Biochemist: Which surface of the target, a PqqD family protein of the HPr-rel-A system from Nitrosomonadaceae, does this 82-residue minibinder cover?

Target: MSTHSFWQSNNFQTLLIEDWGDEYTVFQPDSGKTHYLNQMSMHILSFLNQHSASVFDISSHLGEQFEQNSDKEFQQNIQKILYHLDALGLIKKVK

Starting binder: DEDEEYRPDLAAIRALARRRAEKIKSFANAKDIFARLARLQLRGYYSDPEEIRRRTEELVDEQEDFIREVYEEAERRRRRRR

The two are predicted to dock like this:
């Protein structure tokens, strides 16, 4: 069993979001940076605004939303997304 | 002349406009995409809707040549895919 960090959105309420239907543009006023997020990444970011969550929590939620199996391959993809969102400054680890 | 407040990141706006190029079906669409992106960034630094609207219109006017280039690139890509 692997232990995973818990994640949370970083200052989600300050983000400005444009919804294009198939993807999103996210503007961070604090950094002045603009990011492109696909639907899955944006869903994860929004979920982490409401919850402090691990990869397992996120995988279970997205499996229900996107009708996908919550297997190891799916969890690895989510982990890659989490590292990317963290590198952009959109999420942070919590204790 | 460095007393002005925040200026939008035109490079980022241009990059996203090019990313949306497949969805651009007319020059009016290209202008609308650019305007939405400019407005998004301006909302980060200005609160007055009239000022945001005015600055958005100024940016769209200033960037007309770029917006036309994005539209023409989108047309060229559609022709290559047909």
């Amino acid at each position: 069993m692997s232990t995973h960090s818990f994640w949370q959105s970083n200052n989600f309420q300050t983000l400005l979001i444009e919804d294009w239907g198939d993807e999103y543009t996210v503007f961070q006023p604090d950094s002045g940076k603009t990011h492109y997020l696909n639907q899955m990444s944006m869903h994860i970011l929004s979920f982490l605004n409401q919850h402090s969550a691990s990869v397992f929590d996120i995988s279970s939620h997205l499996g229900e939303q996107f009708e996908q199996n919550s297997d190891k391959e799916f969890q690895q993809n989510i982990q890659k997304i989490l590292y990317h969102l963290d590198a952009l400054g959109l999420i942070k680890k919590v204790k | 002349d460095e007393d002005e407040e925040y200026r939008p990141d035109l490079a980022a706006i241009r990059a996203l406009a090019r990313r949306r190029a497949e969805k651009i079906k007319s020059f009016a669409n290209a202008k609308d995409i650019f305007a939405r992106l400019a407005r998004l960034q301006l909302r980060g630094y200005y609160s007055d809707p009239e000022e945001i609207r005015r600055r958005t219109e100024e940016l769209v006017d200033e960037q007309e040549d770029f917006i036309r280039e994005v539209y023409e690139e989108a047309e060229r890509r559609r022709r290559r895919r047909r």

Structural biologist: Its first two helices cover strands and loops where the target's Leu16, Trp20, Phe27 and Tyr36 offer nonpolar surface beside acidic Glu18, Asp22 and Glu23. All structures and outcomes here are computed, with no binder made or measured.

Biochemist: What do R36Y and Q41K do in the first trial?

Structural biologist: Predicted affinity falls sharply. On binder helix 2, Arg36 originally forms a salt bridge with target Glu18, and Gln41 hydrogen-bonds to target Thr34. The variant has no reliable placement, and either substitution could be responsible.

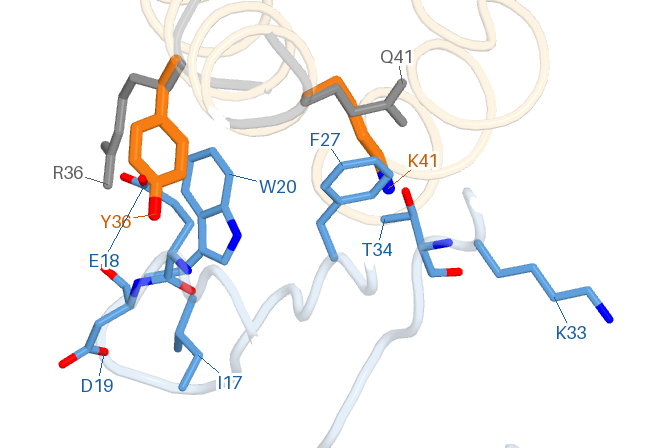
R36Y and Q41K overlaid on the starting pose near target Glu18, Trp20, Phe27 and Thr34, with old side chains gray, new ones orange and target residues blue. Dashes in these pictures mark polar contacts in a single prediction; the text follows the consensus of the predictions, so the two can differ.

Biochemist: And R20K with Q41V?

Structural biologist: Again predicted affinity falls steeply. Arg20, on binder helix 1, lies against target Trp20 and pairs with Asp22 and Glu23. Lysine may not reproduce that, but the placement is uncertain and valine could also contribute.

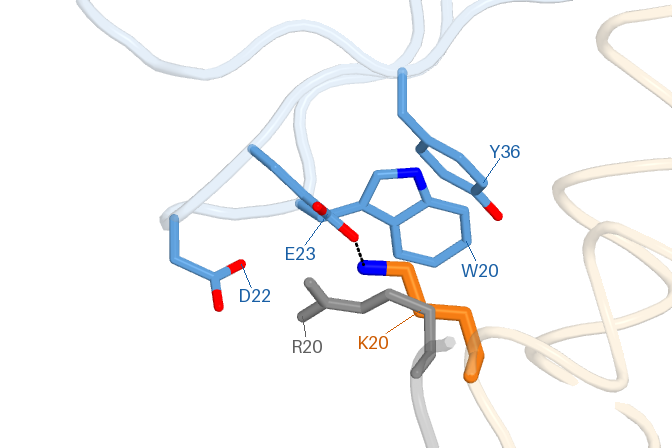
R20K beside target Trp20, Asp22 and Glu23.

Biochemist: What about L16F with Q41M?

Structural biologist: Predicted affinity rises, making this the parent sequence for further substitutions. On helix 1, Phe16 keeps leucine's contacts with target Trp20 and Tyr36, exchanging Thr25 for Glu23. Met41 gives up the hydrogen bond but stays against target Phe27, which may prefer a nonpolar neighbor. Neither substitution earns sole credit.

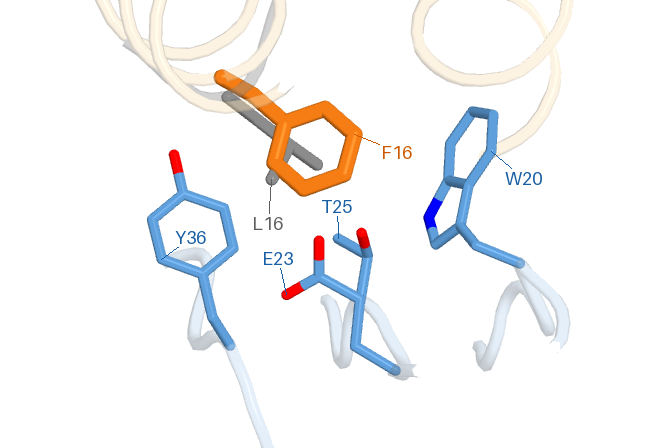
L16F among target Trp20, Glu23, Thr25 and Tyr36.

Biochemist: How does A17M fare?

Structural biologist: Predicted affinity holds about level, so the parent sequence stays. Neither residue at this helix 1 position steadily touches the target, though binder Arg19 loses its contact with target Tyr36.

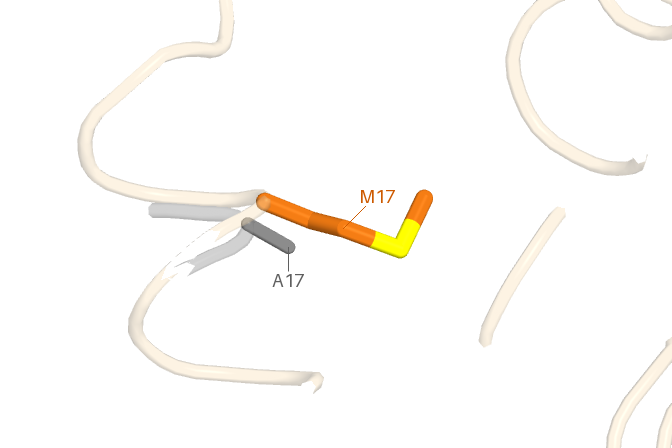
A17M, with no target residue close enough to draw.

Biochemist: And R43M with G44H?

Structural biologist: There is a large fall in predicted affinity. On helix 2, Arg43 rests on target Leu16, while Gly44 grazes target Leu16 and Pro29. Histidine might crowd that spot, but there is no dependable pose to confirm it.

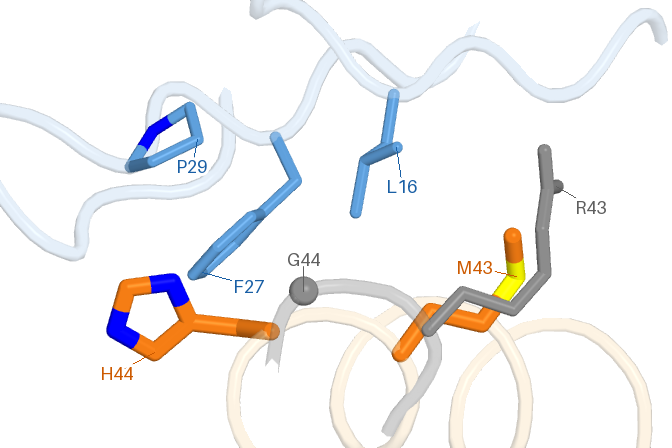
R43M and G44H near target Leu16, Phe27 and Pro29.

Biochemist: What comes of F16I with K25E?

Structural biologist: Predicted affinity rises, and both enter the parent sequence. The smaller Ile16 keeps target Tyr36 but releases Trp20 and Glu23. Binder Arg20 gains packing and a hydrogen bond with target Tyr36, perhaps using the freed room. Met41 also reaches target Thr34, while Arg43 leaves target Leu16. Binder loop position 25 has no steady contact either way, yet could contribute.

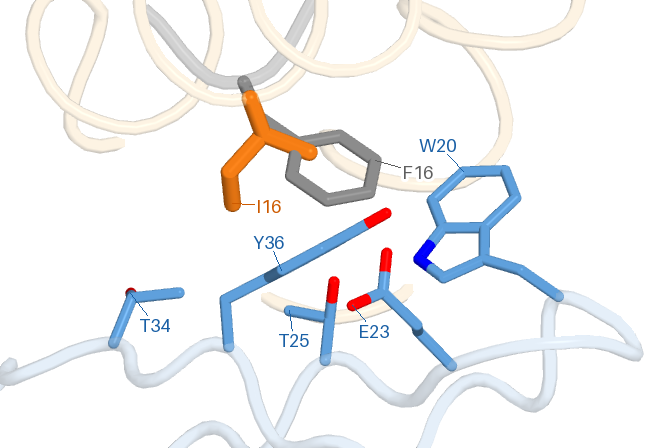
F16I near target Trp20, Glu23 and Tyr36.

Biochemist: And R19L alone?

Structural biologist: It raises predicted affinity and joins the parent sequence. This helix 1 position keeps touching target Tyr36 but loses its salt bridge to Glu23, and binder Lys23 loses its own to target Asp22. Leucine against an aromatic ring may be worth more than ion pairs that compete with water.

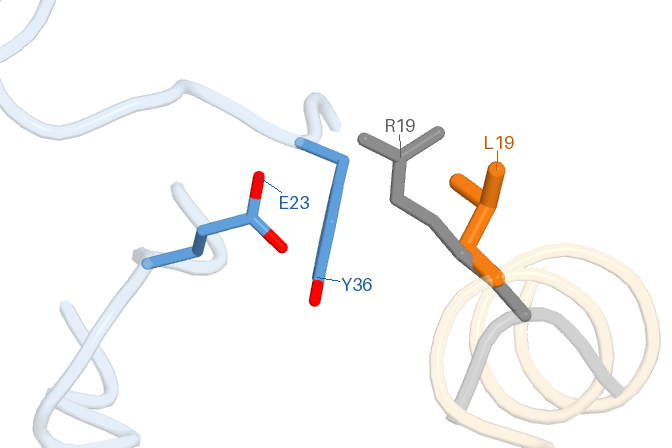
R19L beside target Glu23 and Tyr36.

Biochemist: What do E5N and A15R do?

Structural biologist: Predicted affinity is essentially unchanged, and neither is kept. Unlike alanine, Arg15 on helix 1 hydrogen-bonds to the backbone of target Thr34, without evident benefit. Binder loop position 5 still has no steady contact.

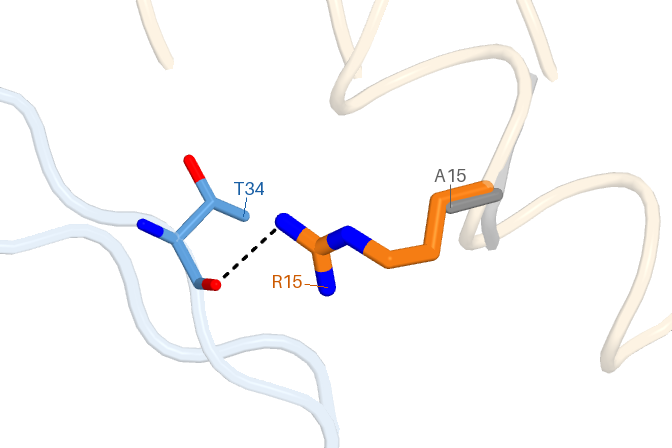
A15R beside target Thr34.

Biochemist: How about I33T?

Structural biologist: Predicted affinity hardly moves, so isoleucine stays. On helix 2 it sits against target Trp20, which threonine only brushes. A new contact between binder Ile16 and target Thr34 may compensate.

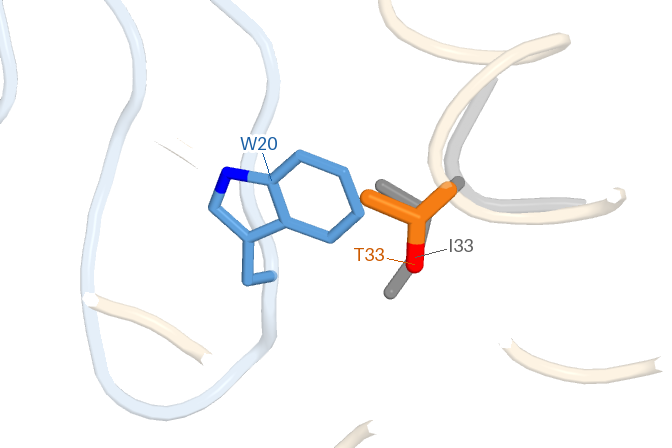
I33T beside target Trp20.

Biochemist: And I33V with L40K?

Structural biologist: Predicted affinity falls a long way. Leu40, on helix 2, nestles among target Leu16, Ile17, Glu18, Thr25 and Phe27. The variant cannot be placed confidently, but since binder position 33 tolerates threonine, burying lysine's charge seems the likelier cause.

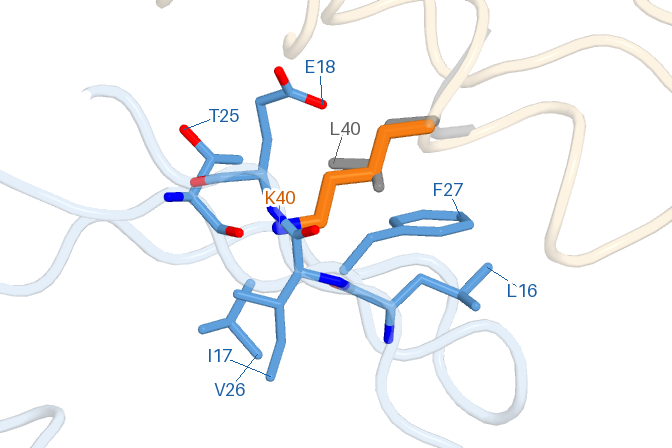
L40K overlaid on the parent pose among target Leu16, Thr25 and Phe27.

Biochemist: What happens with R20I and R36Y?

Structural biologist: A steep fall in predicted affinity follows. Both binder arginines lie against target Trp20, with Arg20 pairing with target Asp22 and Arg36 with target Glu18. Neutral replacements cannot form those salt bridges, and no clear pose emerges.

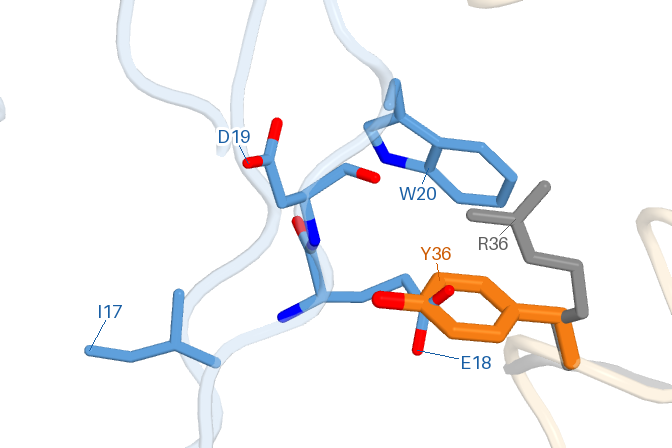
R36Y overlaid on the parent pose near target Glu18, Asp19 and Trp20.

Biochemist: And K23M with R43F?

Structural biologist: Predicted affinity falls heavily. Lys23 on helix 1 only skims target Asp22, and Arg43 touches target Leu16, a contact that varies between predictions. Those modest contacts don't explain the result, and the variant's placement is unresolved.

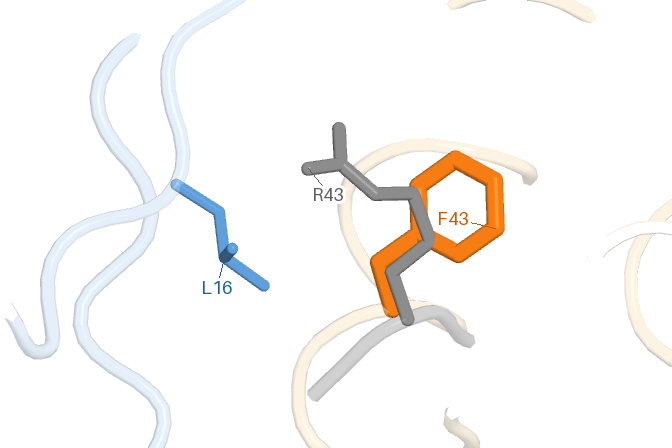
R43F overlaid on the parent pose beside target Leu16.

Biochemist: What does the L42R trial show?

Structural biologist: Here predicted affinity falls sharply, with no trustworthy pose. Leu42 on helix 2 has no steady target contact, so the interface offers no explanation. It might support the binder's own fold.

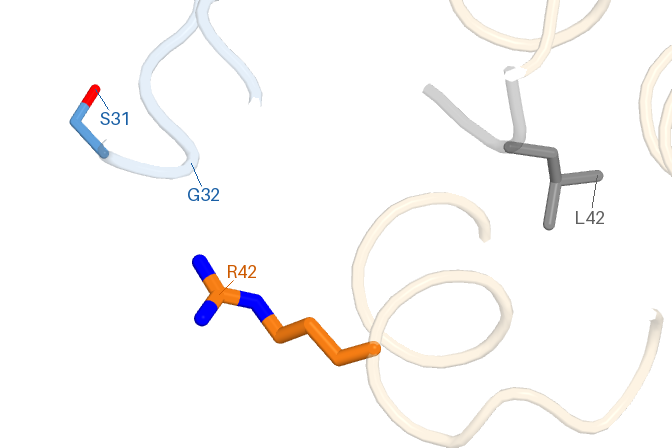
L42R overlaid on the parent pose near target Ser31 and Gly32.

Biochemist: And L40K by itself?

Structural biologist: Predicted affinity falls far below that of the parent sequence. This substitution alone leaves the binder without a reliable placement, supporting the inference that leucine's seat between target Leu16 and Phe27 suits a charge poorly.

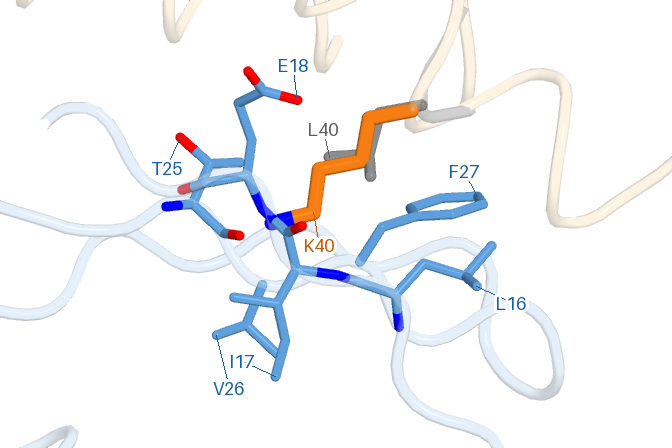
L40K overlaid on the parent pose near target Leu16, Glu18 and Phe27.

Biochemist: How do R20H and R43A fare?

Structural biologist: Together they lower predicted affinity greatly. Histidine, shorter and mostly neutral, probably cannot replace Arg20's salt bridge to target Asp22, while alanine offers target Leu16 little surface. With the pose uncertain, both remain suspects.

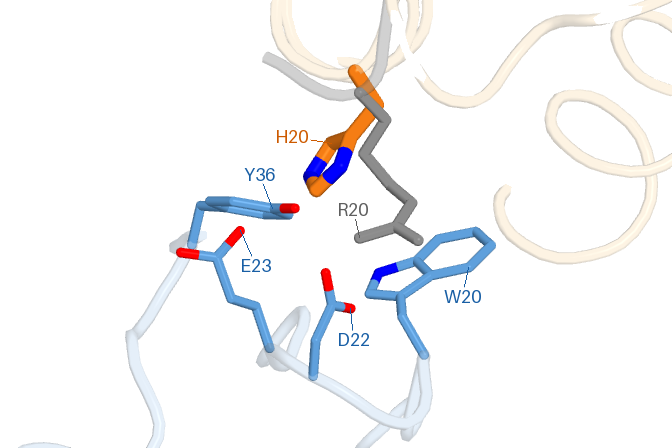
R20H overlaid on the parent pose near target Trp20, Asp22 and Tyr36.

Biochemist: And I33T with R36E?

Structural biologist: Predicted affinity falls steeply, leaving no credible pose. I33T alone changes little, which points to R36E. Arginine pairs with target Glu18 and hydrogen-bonds to the backbone of target Asp19, whereas glutamate would probably be repelled there.

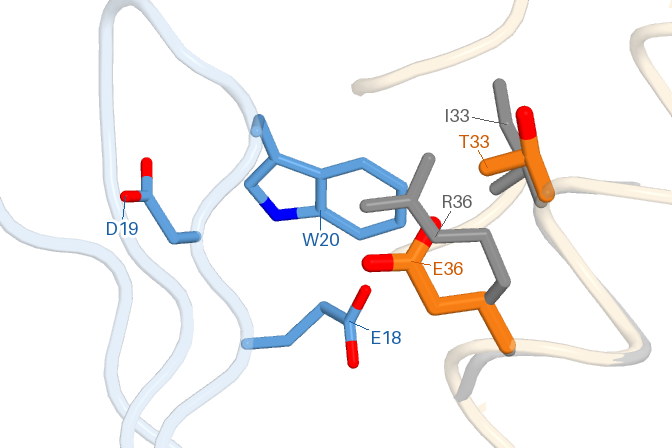
R36E and I33T overlaid on the parent pose near target Glu18, Asp19 and Trp20.

Biochemist: What about R20M with L40Y?

Structural biologist: The fall in predicted affinity is large. Methionine lacks Arg20's means of bonding to target Asp22 and Tyr36, and tyrosine may be too bulky for Leu40's seat on the target strands. Without a dependable pose, both explanations are tentative.

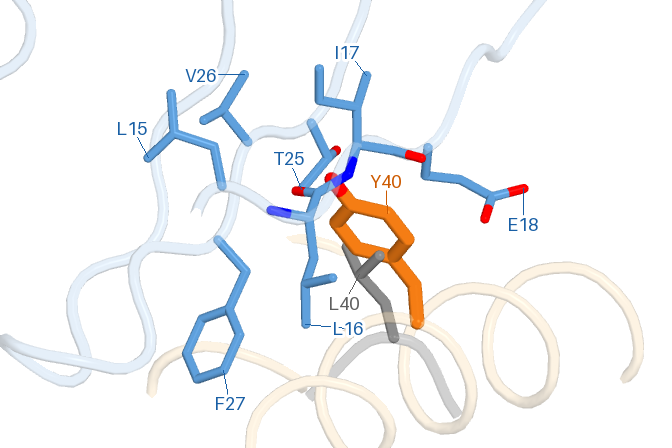
L40Y overlaid on the parent pose among target Leu16, Thr25 and Phe27.

Biochemist: And A12D with L19R?

Structural biologist: Predicted affinity falls sharply. On helix 1, Asp12 hydrogen-bonds to target Thr34, which alanine scarcely reaches, and Arg19 regains its salt bridge to target Glu23 while still touching Tyr36. Binder Ile16, however, loses a contact with target Thr25. Undoing R19L probably contributes, and stripping water from aspartate may add to the cost.

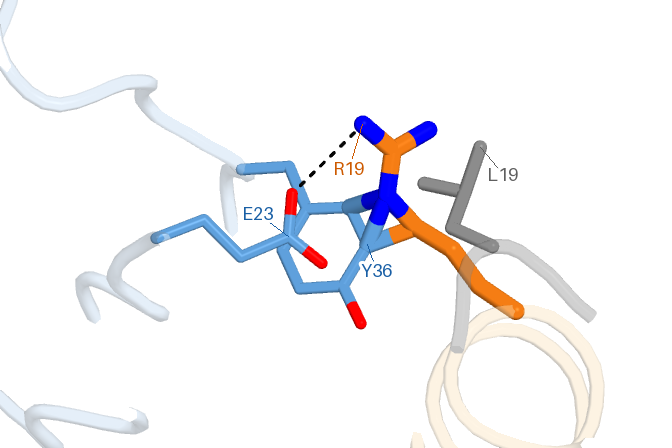
L19R beside target Glu23 and Tyr36.

Biochemist: Which design comes out best overall?

Structural biologist: The one carrying L16I, R19L, K25E and Q41M, with predicted affinity far above the start and a confidently modelled interface.

Its sequence is: DEDEEYRPDLAAIRAIARLRAEKIESFANAKDIFARLARLMLRGYYSDPEEIRRRTEELVDEQEDFIREVYEEAERRRRRRR

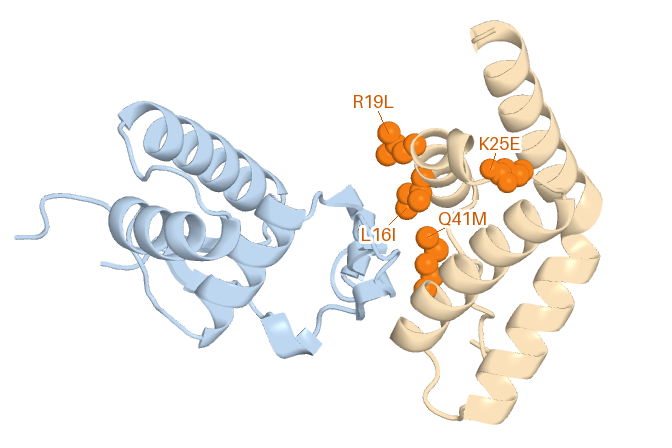
The final complex, with the target pale blue, the binder pale orange and side chains that differ from the start as orange spheres.

Biochemist: So what does this target want from a binder?

Structural biologist: The predictions favor nonpolar packing flanked by well-placed arginines. On helix 2, that means Leu40 seated on the target strands and Met41 against target Phe27. On helix 1, it means aliphatic Ile16 and Leu19 against target Tyr36. Binder Arg20 and Arg36 cover target Trp20 while pairing with its acidic neighbors, although the evidence for binder positions 16, 20, 36 and 41 comes only from paired substitutions. Binder Leu37 and Tyr45 add packing but are never varied, and position 33 tolerates threonine.

The predictions disfavor lysine at binder position 40, arginine at 42, and every combination tried that replaces Arg20, Arg36 or Arg43. An extra hydrogen bond or salt bridge is no guarantee that predicted affinity rises.